# Fitting a minibinder to a bacterial PIN domain

How can a binder cover a hydrophobic surface that is ringed by charge? This site on a bacterial PIN domain-containing protein mixes leucine, alanine and methionine with many acidic side chains, which are costly to strip of water unless they find a partner.

Target sequence: MIVVPDASVILKWVLEKEDEPDHIQASRLEEALLADQVEIRVPTLWRYEAGNVLGIKQPKMATELMSALLAYELEEIPLRAEYAIEVLEHMQDVKGITFYDAAYHVLALRTKGLYLTADRAYVSRAKRRGHVVLLAEWKGP

Starting minibinder, 77 residues: RKFNFDDDDGDGDQSPEDRAMLRFLIPIFARIFIRLAARLRRRGASLDEAVASLRRFFTDGGAGELYDYLLPRYLLP

Structure prediction before any mutation:
């Protein structure tokens, strides 16, 4: 089973659990990855999003926390032409979404996996496409 | 073997902020370190291969001092 978490879900693995809603569900994903119960795939964009949050929220520890995230060696998918075109086509089919969010969802569609996000507005807009689940409602592998 | 992670109570070399930072980071890195090593071993890596892979991941990310702290405490007796 392939899971495509967005950067905010991944960040919950290294941020204070008192400050992070849905940390239990994010922990369940981390455990499933490291137990080889799921495969994770992410757009290369995830690095820039995670680095931006860590640099702002945890400036003194950002390099260490980013290093921890990179040690998971998540499989990263570059934005090649076919992928970018599919993202733009997806945005034509689903109103009010960003290219950044659509990139995660399209990757889940391409792999027959599951886009896992805490963004309720995105899920509401895009749920008819399938392959997207709200983190709070995810049951695990 | 010289690093700030062994906090003697000499009270000279480490700020309270640095000690708080290490208290936060060590459990995170220990969790990740132990679980990644177990995963590598399940996938057929020897202990030496798992150690080498973890060393590479942590040093490439600039966390070599944390690696040097965690290895003898959690993987090697």
């Amino acid at each position: 089973m392939i899971v495509v978490p967005d950067a905010s879900v991944i960040l919950k693995w290294v941020l204070e659990k008192e400050d992070e809603p849905d940390h239990i569900q994010a922990s369940r994903l981390e455990e499933a990855l490291l137990a080889d119960q799921v495969e994770i795939r992410v757009p290369t964009l995830w690095r820039y999003e995670a680095g931006n949050v860590l640099g702002i929220k945890q400036p003194k520890m950002a390099t260490e926390l980013m290093s921890a995230l990179l040690a998971y060696e998540l499989e990263e998918i570059p934005l090649r032409a076919e992928y970018a075109i599919e993202v733009l086509e997806h945005m034509q089919d689903v109103k009010g979404i960003t290219f950044y969010d659509a990139a995660y969802h399209v990757l889940a569609l391409r792999t027959k996996g599951l886009y896992l996000t805490a963004d309720r507005a995105y899920v509401s807009r895009a749920k008819r496409r399938g392959h997207v689940v709200l983190l709070a409602e995810w049951k695990g592998p | 073997r010289k690093f700030n992670f062994d906090d003697d109570d000499g009270d000279g070399d480490q700020s309270p902020e640095d000690r708080a930072m290490l208290r936060f980071l060590i459990p995170i890195f220990a969790r990740i370190f132990i679980r990644l090593a177990a995963r590598l071993r399940r996938r057929g890596a020897s202990l030496d291969e798992a150690v080498a892979s973890l060393r590479r991941f942590f040093t490439d990310g600039g966390a070599g001092e944390l690696y040097d702290y965690l290895l003898p405490r959690y993987l090697l007796p």

The binder lays its first helix across the site, with its second and third helices at the edge. Every structure and every verdict on binding here comes from computation, not measurement. Each mutant is made from the best design so far and compared with it, and its substitutions are carried forward only where stated.

## The charged rim

Problem: What does R39I+G61Q do to the starting design?

Solution: It brings a large predicted loss. In the first helix, binder Arg39 rests against target Leu34 and pairs with target Asp36, while the backbone of binder Gly61, in the second, hydrogen-bonds to target Ser67. The mutant has no reliable modelled pose. Lost charge pairing or crowding by glutamine could be responsible.

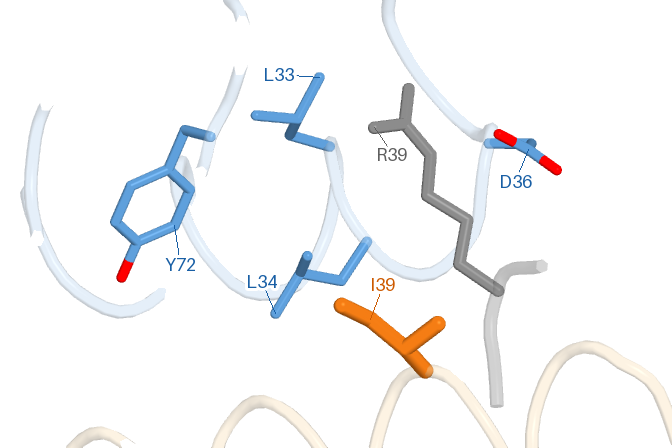
R39I, with the old side chain gray, the new one orange and target Leu33, Leu34, Asp36 and Tyr72 blue. These views use one predicted model apiece and draw its polar contacts as dashes; a bond that most other predictions lack is treated as absent in the text.

Problem: How does E17D+A63T fare?

Solution: It is predicted to be neutral. Though shorter than glutamate, binder Asp17 keeps the salt bridge to target Lys60. In the third helix, binder Ala63 only grazes target Ser67, whereas Thr63 leans on target Glu64, to no evident advantage.

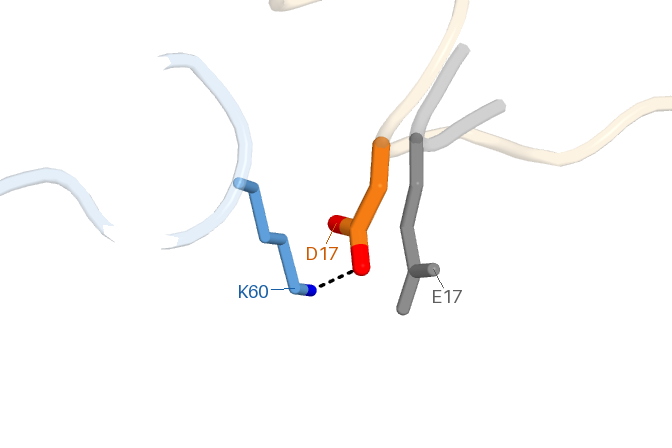
E17D beside target Lys60.

Problem: What follows from R31I, midway along the first helix?

Solution: The mutant scores far below the starting design. Binder Arg31 both hydrogen-bonds to the backbone of target Trp13 and forms a salt bridge with target Glu30. Isoleucine can do neither, which may be why the mutant cannot be placed with confidence.

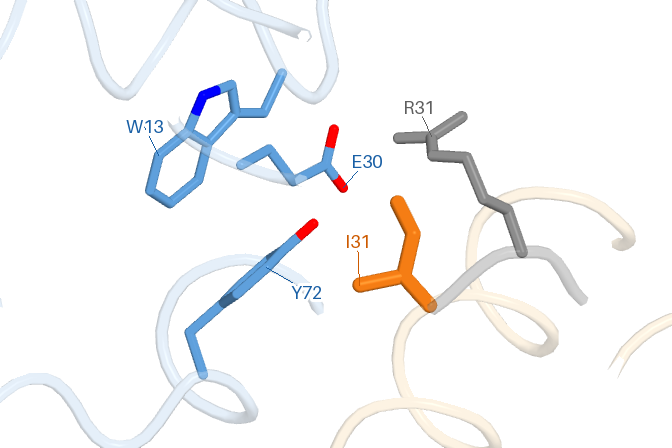
R31I with target Trp13, Glu30 and Tyr72.

## The second helix and the N-terminal loop

Problem: What is the effect of F57R?

Solution: This is a large predicted gain, and it is carried forward. Binder Phe57 merely lies against target Glu73. Arg57 keeps that contact, adds a salt bridge to it, and meets target Ala71 through both packing and a hydrogen bond to its backbone. A positive hydrogen-bond donor appears to suit this acidic edge better than a nonpolar ring.

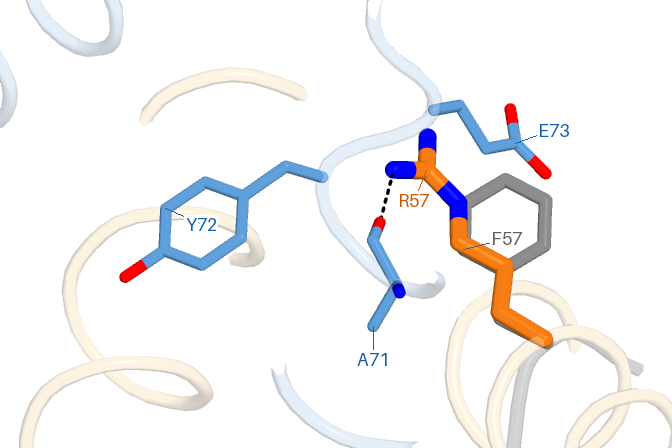
F57R with target Ala71, Tyr72 and Glu73.

Problem: How does the N-terminal loop respond to F3N?

Solution: The substitution is predicted to be deleterious. Binder Phe3 rests on target Glu64, but Asn3 finds no lasting partner, and binder Leu66 also loses its contact with that glutamate. A ring probably covers the glutamate's nonpolar stem better than a small amide can.

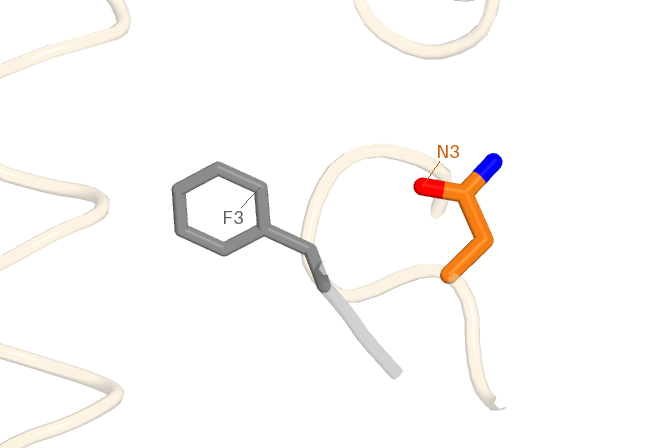
F3N, with the old binder laid onto the new pose and no target residue near enough to draw.

Problem: What happens with R57N?

Solution: A large predicted loss follows. Binder Asn57 still hydrogen-bonds to the backbone of target Ala71 and touches target Glu73, but the salt bridge disappears, along with some packing here and elsewhere. The hydrogen bond alone seems insufficient without arginine's charge and reach.

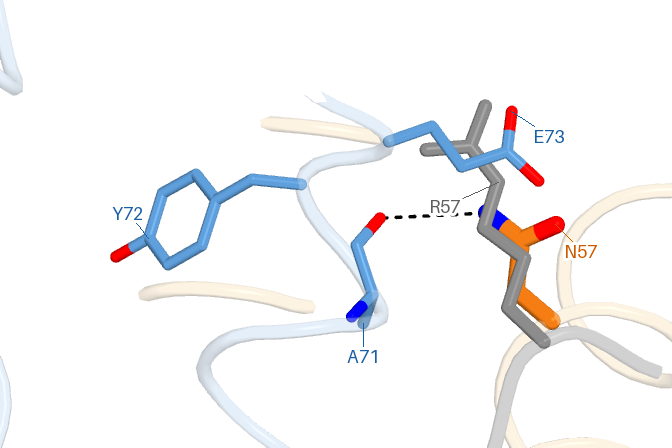
R57N with target Ala71, Tyr72 and Glu73.

Problem: What comes of F3W+L66F?

Solution: The pair scores above the best design so far, and both substitutions are kept alongside F57R. Binder Trp3 lies on target Glu64 as phenylalanine did, while binder Phe66, in the third helix, touches it more lightly than leucine did. Packing shifts elsewhere too: binder Phe29 reaches target Ser67, for example, and binder Leu36 leaves target Ala71. The broader indole may help, but neither substitution can be credited alone.

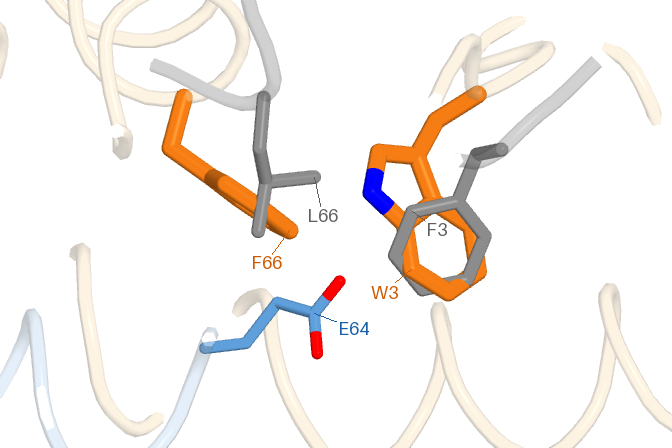
F3W+L66F around target Glu64.

## The first helix and its flanks

Problem: Where does F24Y+I32L rank?

Solution: It scores about level with the best design so far. Binder Tyr24 trades phenylalanine's contact with target Glu16 for a hydrogen bond to the backbone of target Val14, and stays on target Met61. Binder Leu32, like isoleucine, remains against target Tyr72. The contacts seem rearranged rather than improved.

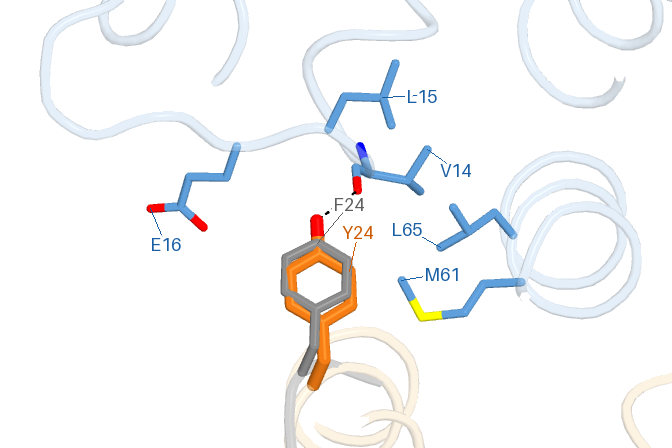
F24Y among target Val14, Glu16, Met61 and Leu65.

Problem: And what of F24Y+R35L?

Solution: This pair is also predicted to be neutral. Binder Tyr24 hydrogen-bonds to the target backbone at Val14 and Glu16. Binder Leu35 gives up arginine's salt bridges to target Glu30 and Glu31 but still touches target Leu34. Binder Arg31 now pairs with target Glu31, perhaps compensating, though it loses its bond to target Trp13.

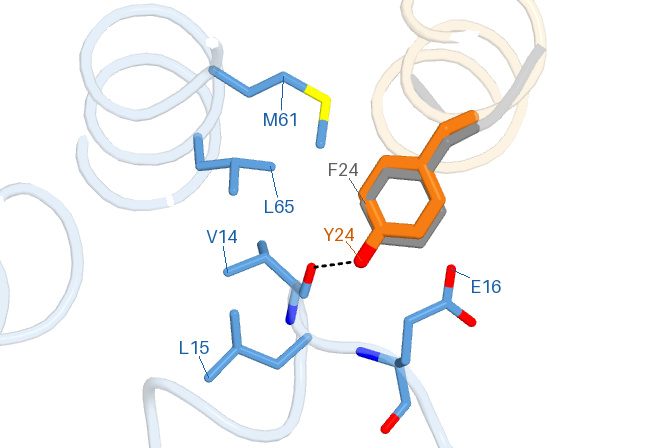
F24Y with target Val14, Leu15, Glu16 and Met61.

Problem: What does I32L do alone?

Solution: There is no appreciable predicted change. Binder Ile32 touches target Ala68 and Tyr72, whereas Leu32 touches target Leu34, Ala71 and Tyr72. This nonpolar patch apparently accepts either shape.

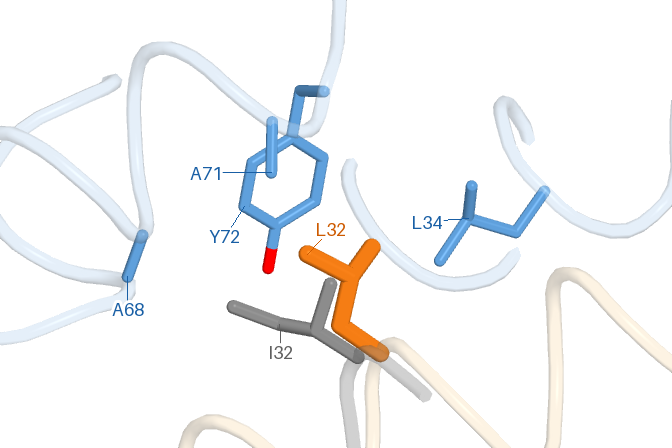
I32L among target Leu34, Ala68, Ala71 and Tyr72.

Problem: How does R1Y+F58V compare?

Solution: It is predicted to be strongly deleterious. At the binder's N terminus, Tyr1 settles on target Lys60, which arginine only brushed. Binder position 58, in the second helix, makes glancing contact with target Ala71 before and after. Binder Arg56 loses its salt bridge to target Glu73, but other contacts are gained, so the contacts do not clearly explain a loss this large.

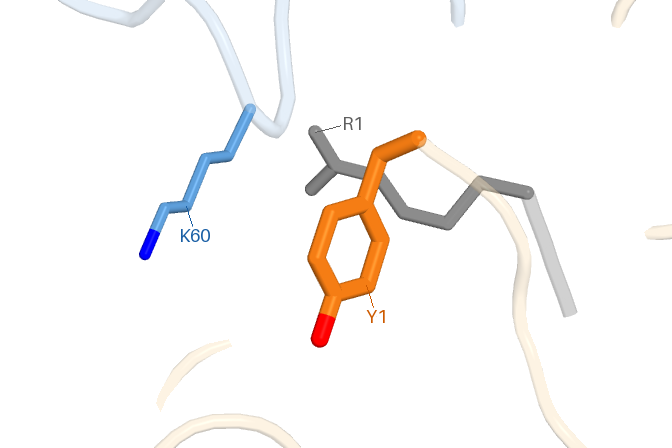
R1Y beside target Lys60, with the old binder laid onto the new pose.

Problem: What results from L25K+R35Y?

Solution: The result is a large predicted loss, with no dependable pose. Binder Leu25 normally nestles among target Met61, Glu64 and Leu65, where lysine might have to bury its charge. Tyrosine at binder position 35 removes the salt bridges to target Glu30 and Glu31, but so does leucine in the neutral F24Y+R35L. The lysine or tyrosine's bulk is therefore a likelier cause, though the two are not separated.

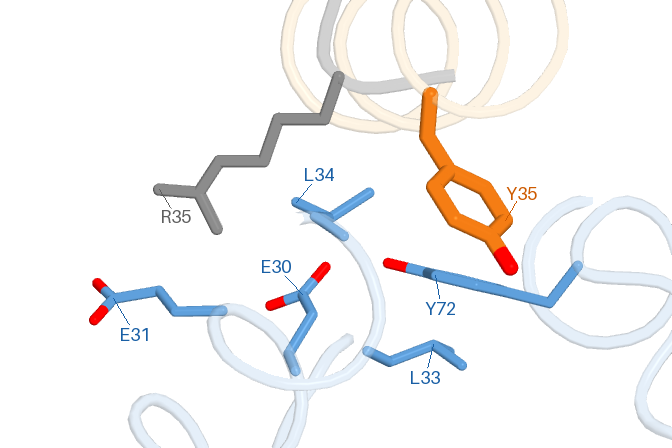
R35Y with target Glu30, Glu31, Leu34 and Tyr72.

Problem: How does the interface take I28L+F29Y?

Solution: The mutant scores on a par with the best design so far. Binder Leu28 keeps isoleucine's contact with target Val14. Binder Tyr29 stays on target Glu64 and Ala68 and adds hydrogen bonds to their backbones, but no longer packs against target Ser67. The new bonds may only repay the cost of taking a hydroxyl out of water.

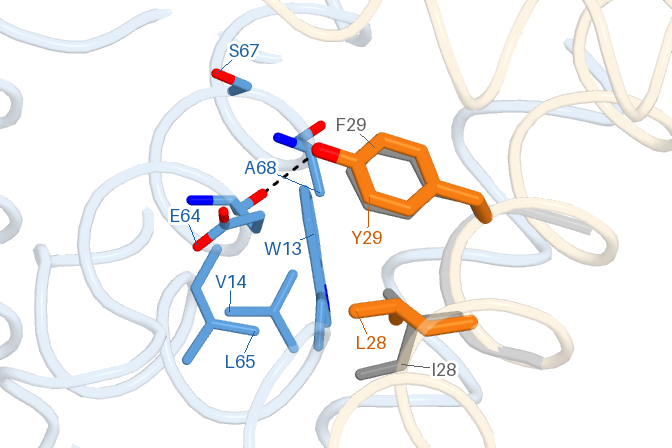
I28L+F29Y with target Val14, Glu64, Ser67 and Ala68.

Problem: What does F24Y do by itself?

Solution: It is predicted to be neutral. Binder Tyr24 retains the ring's contacts with target Glu16 and Met61, and its added hydrogen bonds to the target backbone at Val14 and Glu16 bring no clear benefit. This suggests that it hides no great cost of R35L in the earlier pair.

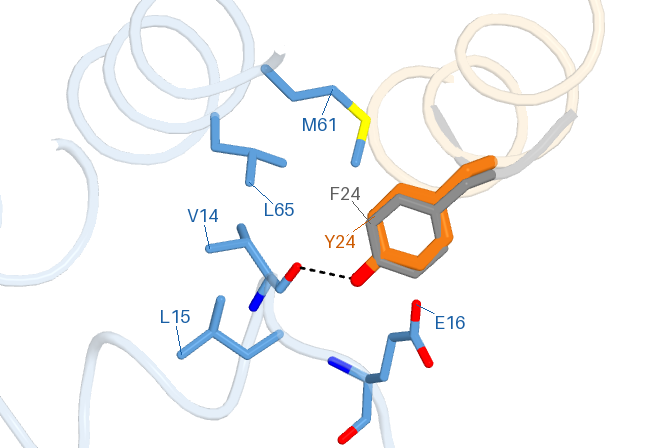
F24Y near target Val14, Glu16 and Met61.

Problem: What is the outcome of W3K+R57F?

Solution: It scores far below the best design so far. Binder Lys3 makes no stable contact in place of tryptophan's with target Glu64, despite its complementary charge. Binder Phe57 touches target Ala71 and Glu73 without arginine's hydrogen bond or salt bridge. Earlier single mutants at these positions suggest that both substitutions could contribute.

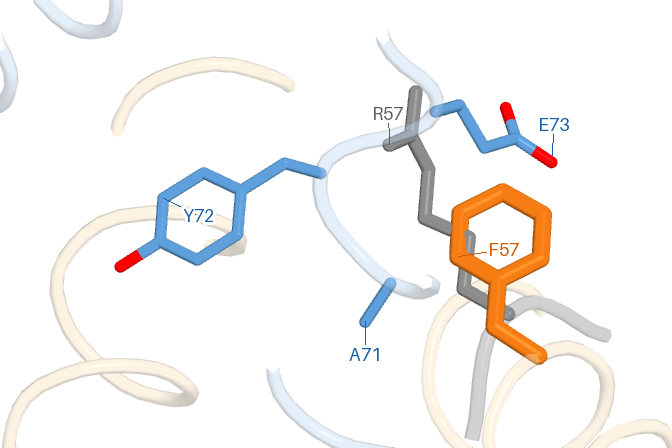
R57F with target Ala71, Tyr72 and Glu73.

Problem: What happens when F24I exchanges a ring for a branched chain?

Solution: There is neither a clear predicted gain nor a loss. Binder Ile24 lets go of target Glu16 but stays on target Met61. Phenylalanine, tyrosine and isoleucine all share the methionine contact, so it may matter more than aromaticity.

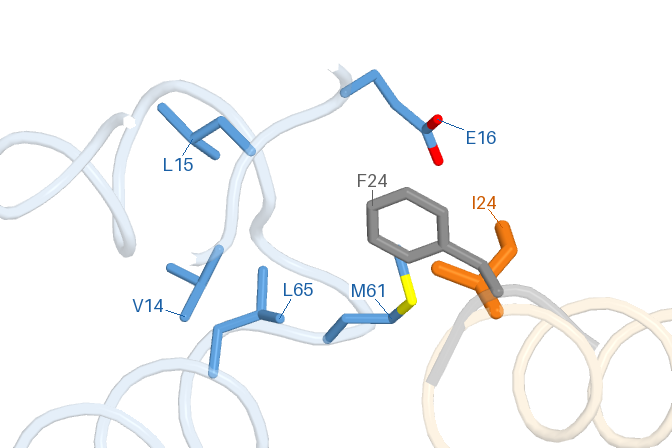
F24I among target Val14, Glu16, Met61 and Leu65.

## The whole interface

The best design overall carries F3W+F57R+L66F. It scores far above the starting design, and its interface is predicted with confidence.

Its sequence: RKWNFDDDDGDGDQSPEDRAMLRFLIPIFARIFIRLAARLRRRGASLDEAVASLRRRFTDGGAGEFYDYLLPRYLLP

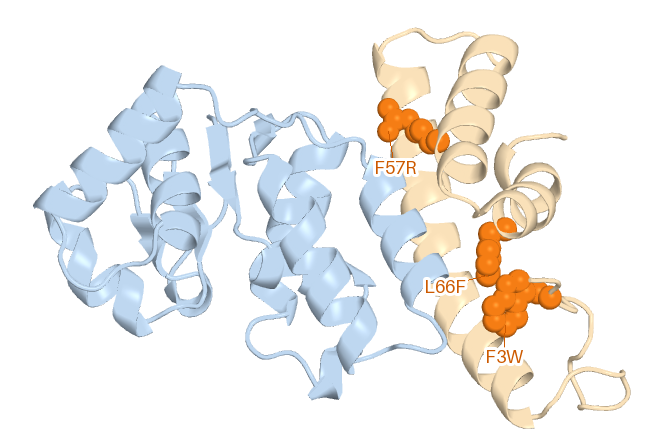
The final complex, with the target pale blue, the binder pale orange and side chains that differ from the start as orange spheres.

The predictions favor a first helix with a hydrophobic face, formed by binder Met21, Phe24, Leu25, Ile28, Phe29, Ile32 and Leu36. Similar side chains are tolerated at positions 24, 28, 29 and 32, and extra tyrosine hydrogen bonds offer no predicted gain.

Around that face, they favor arginines that meet both a carboxylate and the target backbone: binder Arg31 at target Glu30 and Trp13, and binder Arg57 at target Glu73 and Ala71. Binder Arg39, Arg42 and Arg43 gather around target Asp36, while the salt bridges of binder Arg35 seem dispensable. Either acidic side chain at binder position 17 can serve target Lys60. An aromatic residue at binder position 3 suits target Glu64, with tryptophan and binder Phe66 the best combination tried.

The predictions argue against isoleucine at binder position 31, asparagine or phenylalanine at 57, and asparagine at 3. They also disfavor R39I+G61Q, R1Y+F58V, L25K+R35Y and W3K+R57F, although each substitution's share in these losses is unresolved.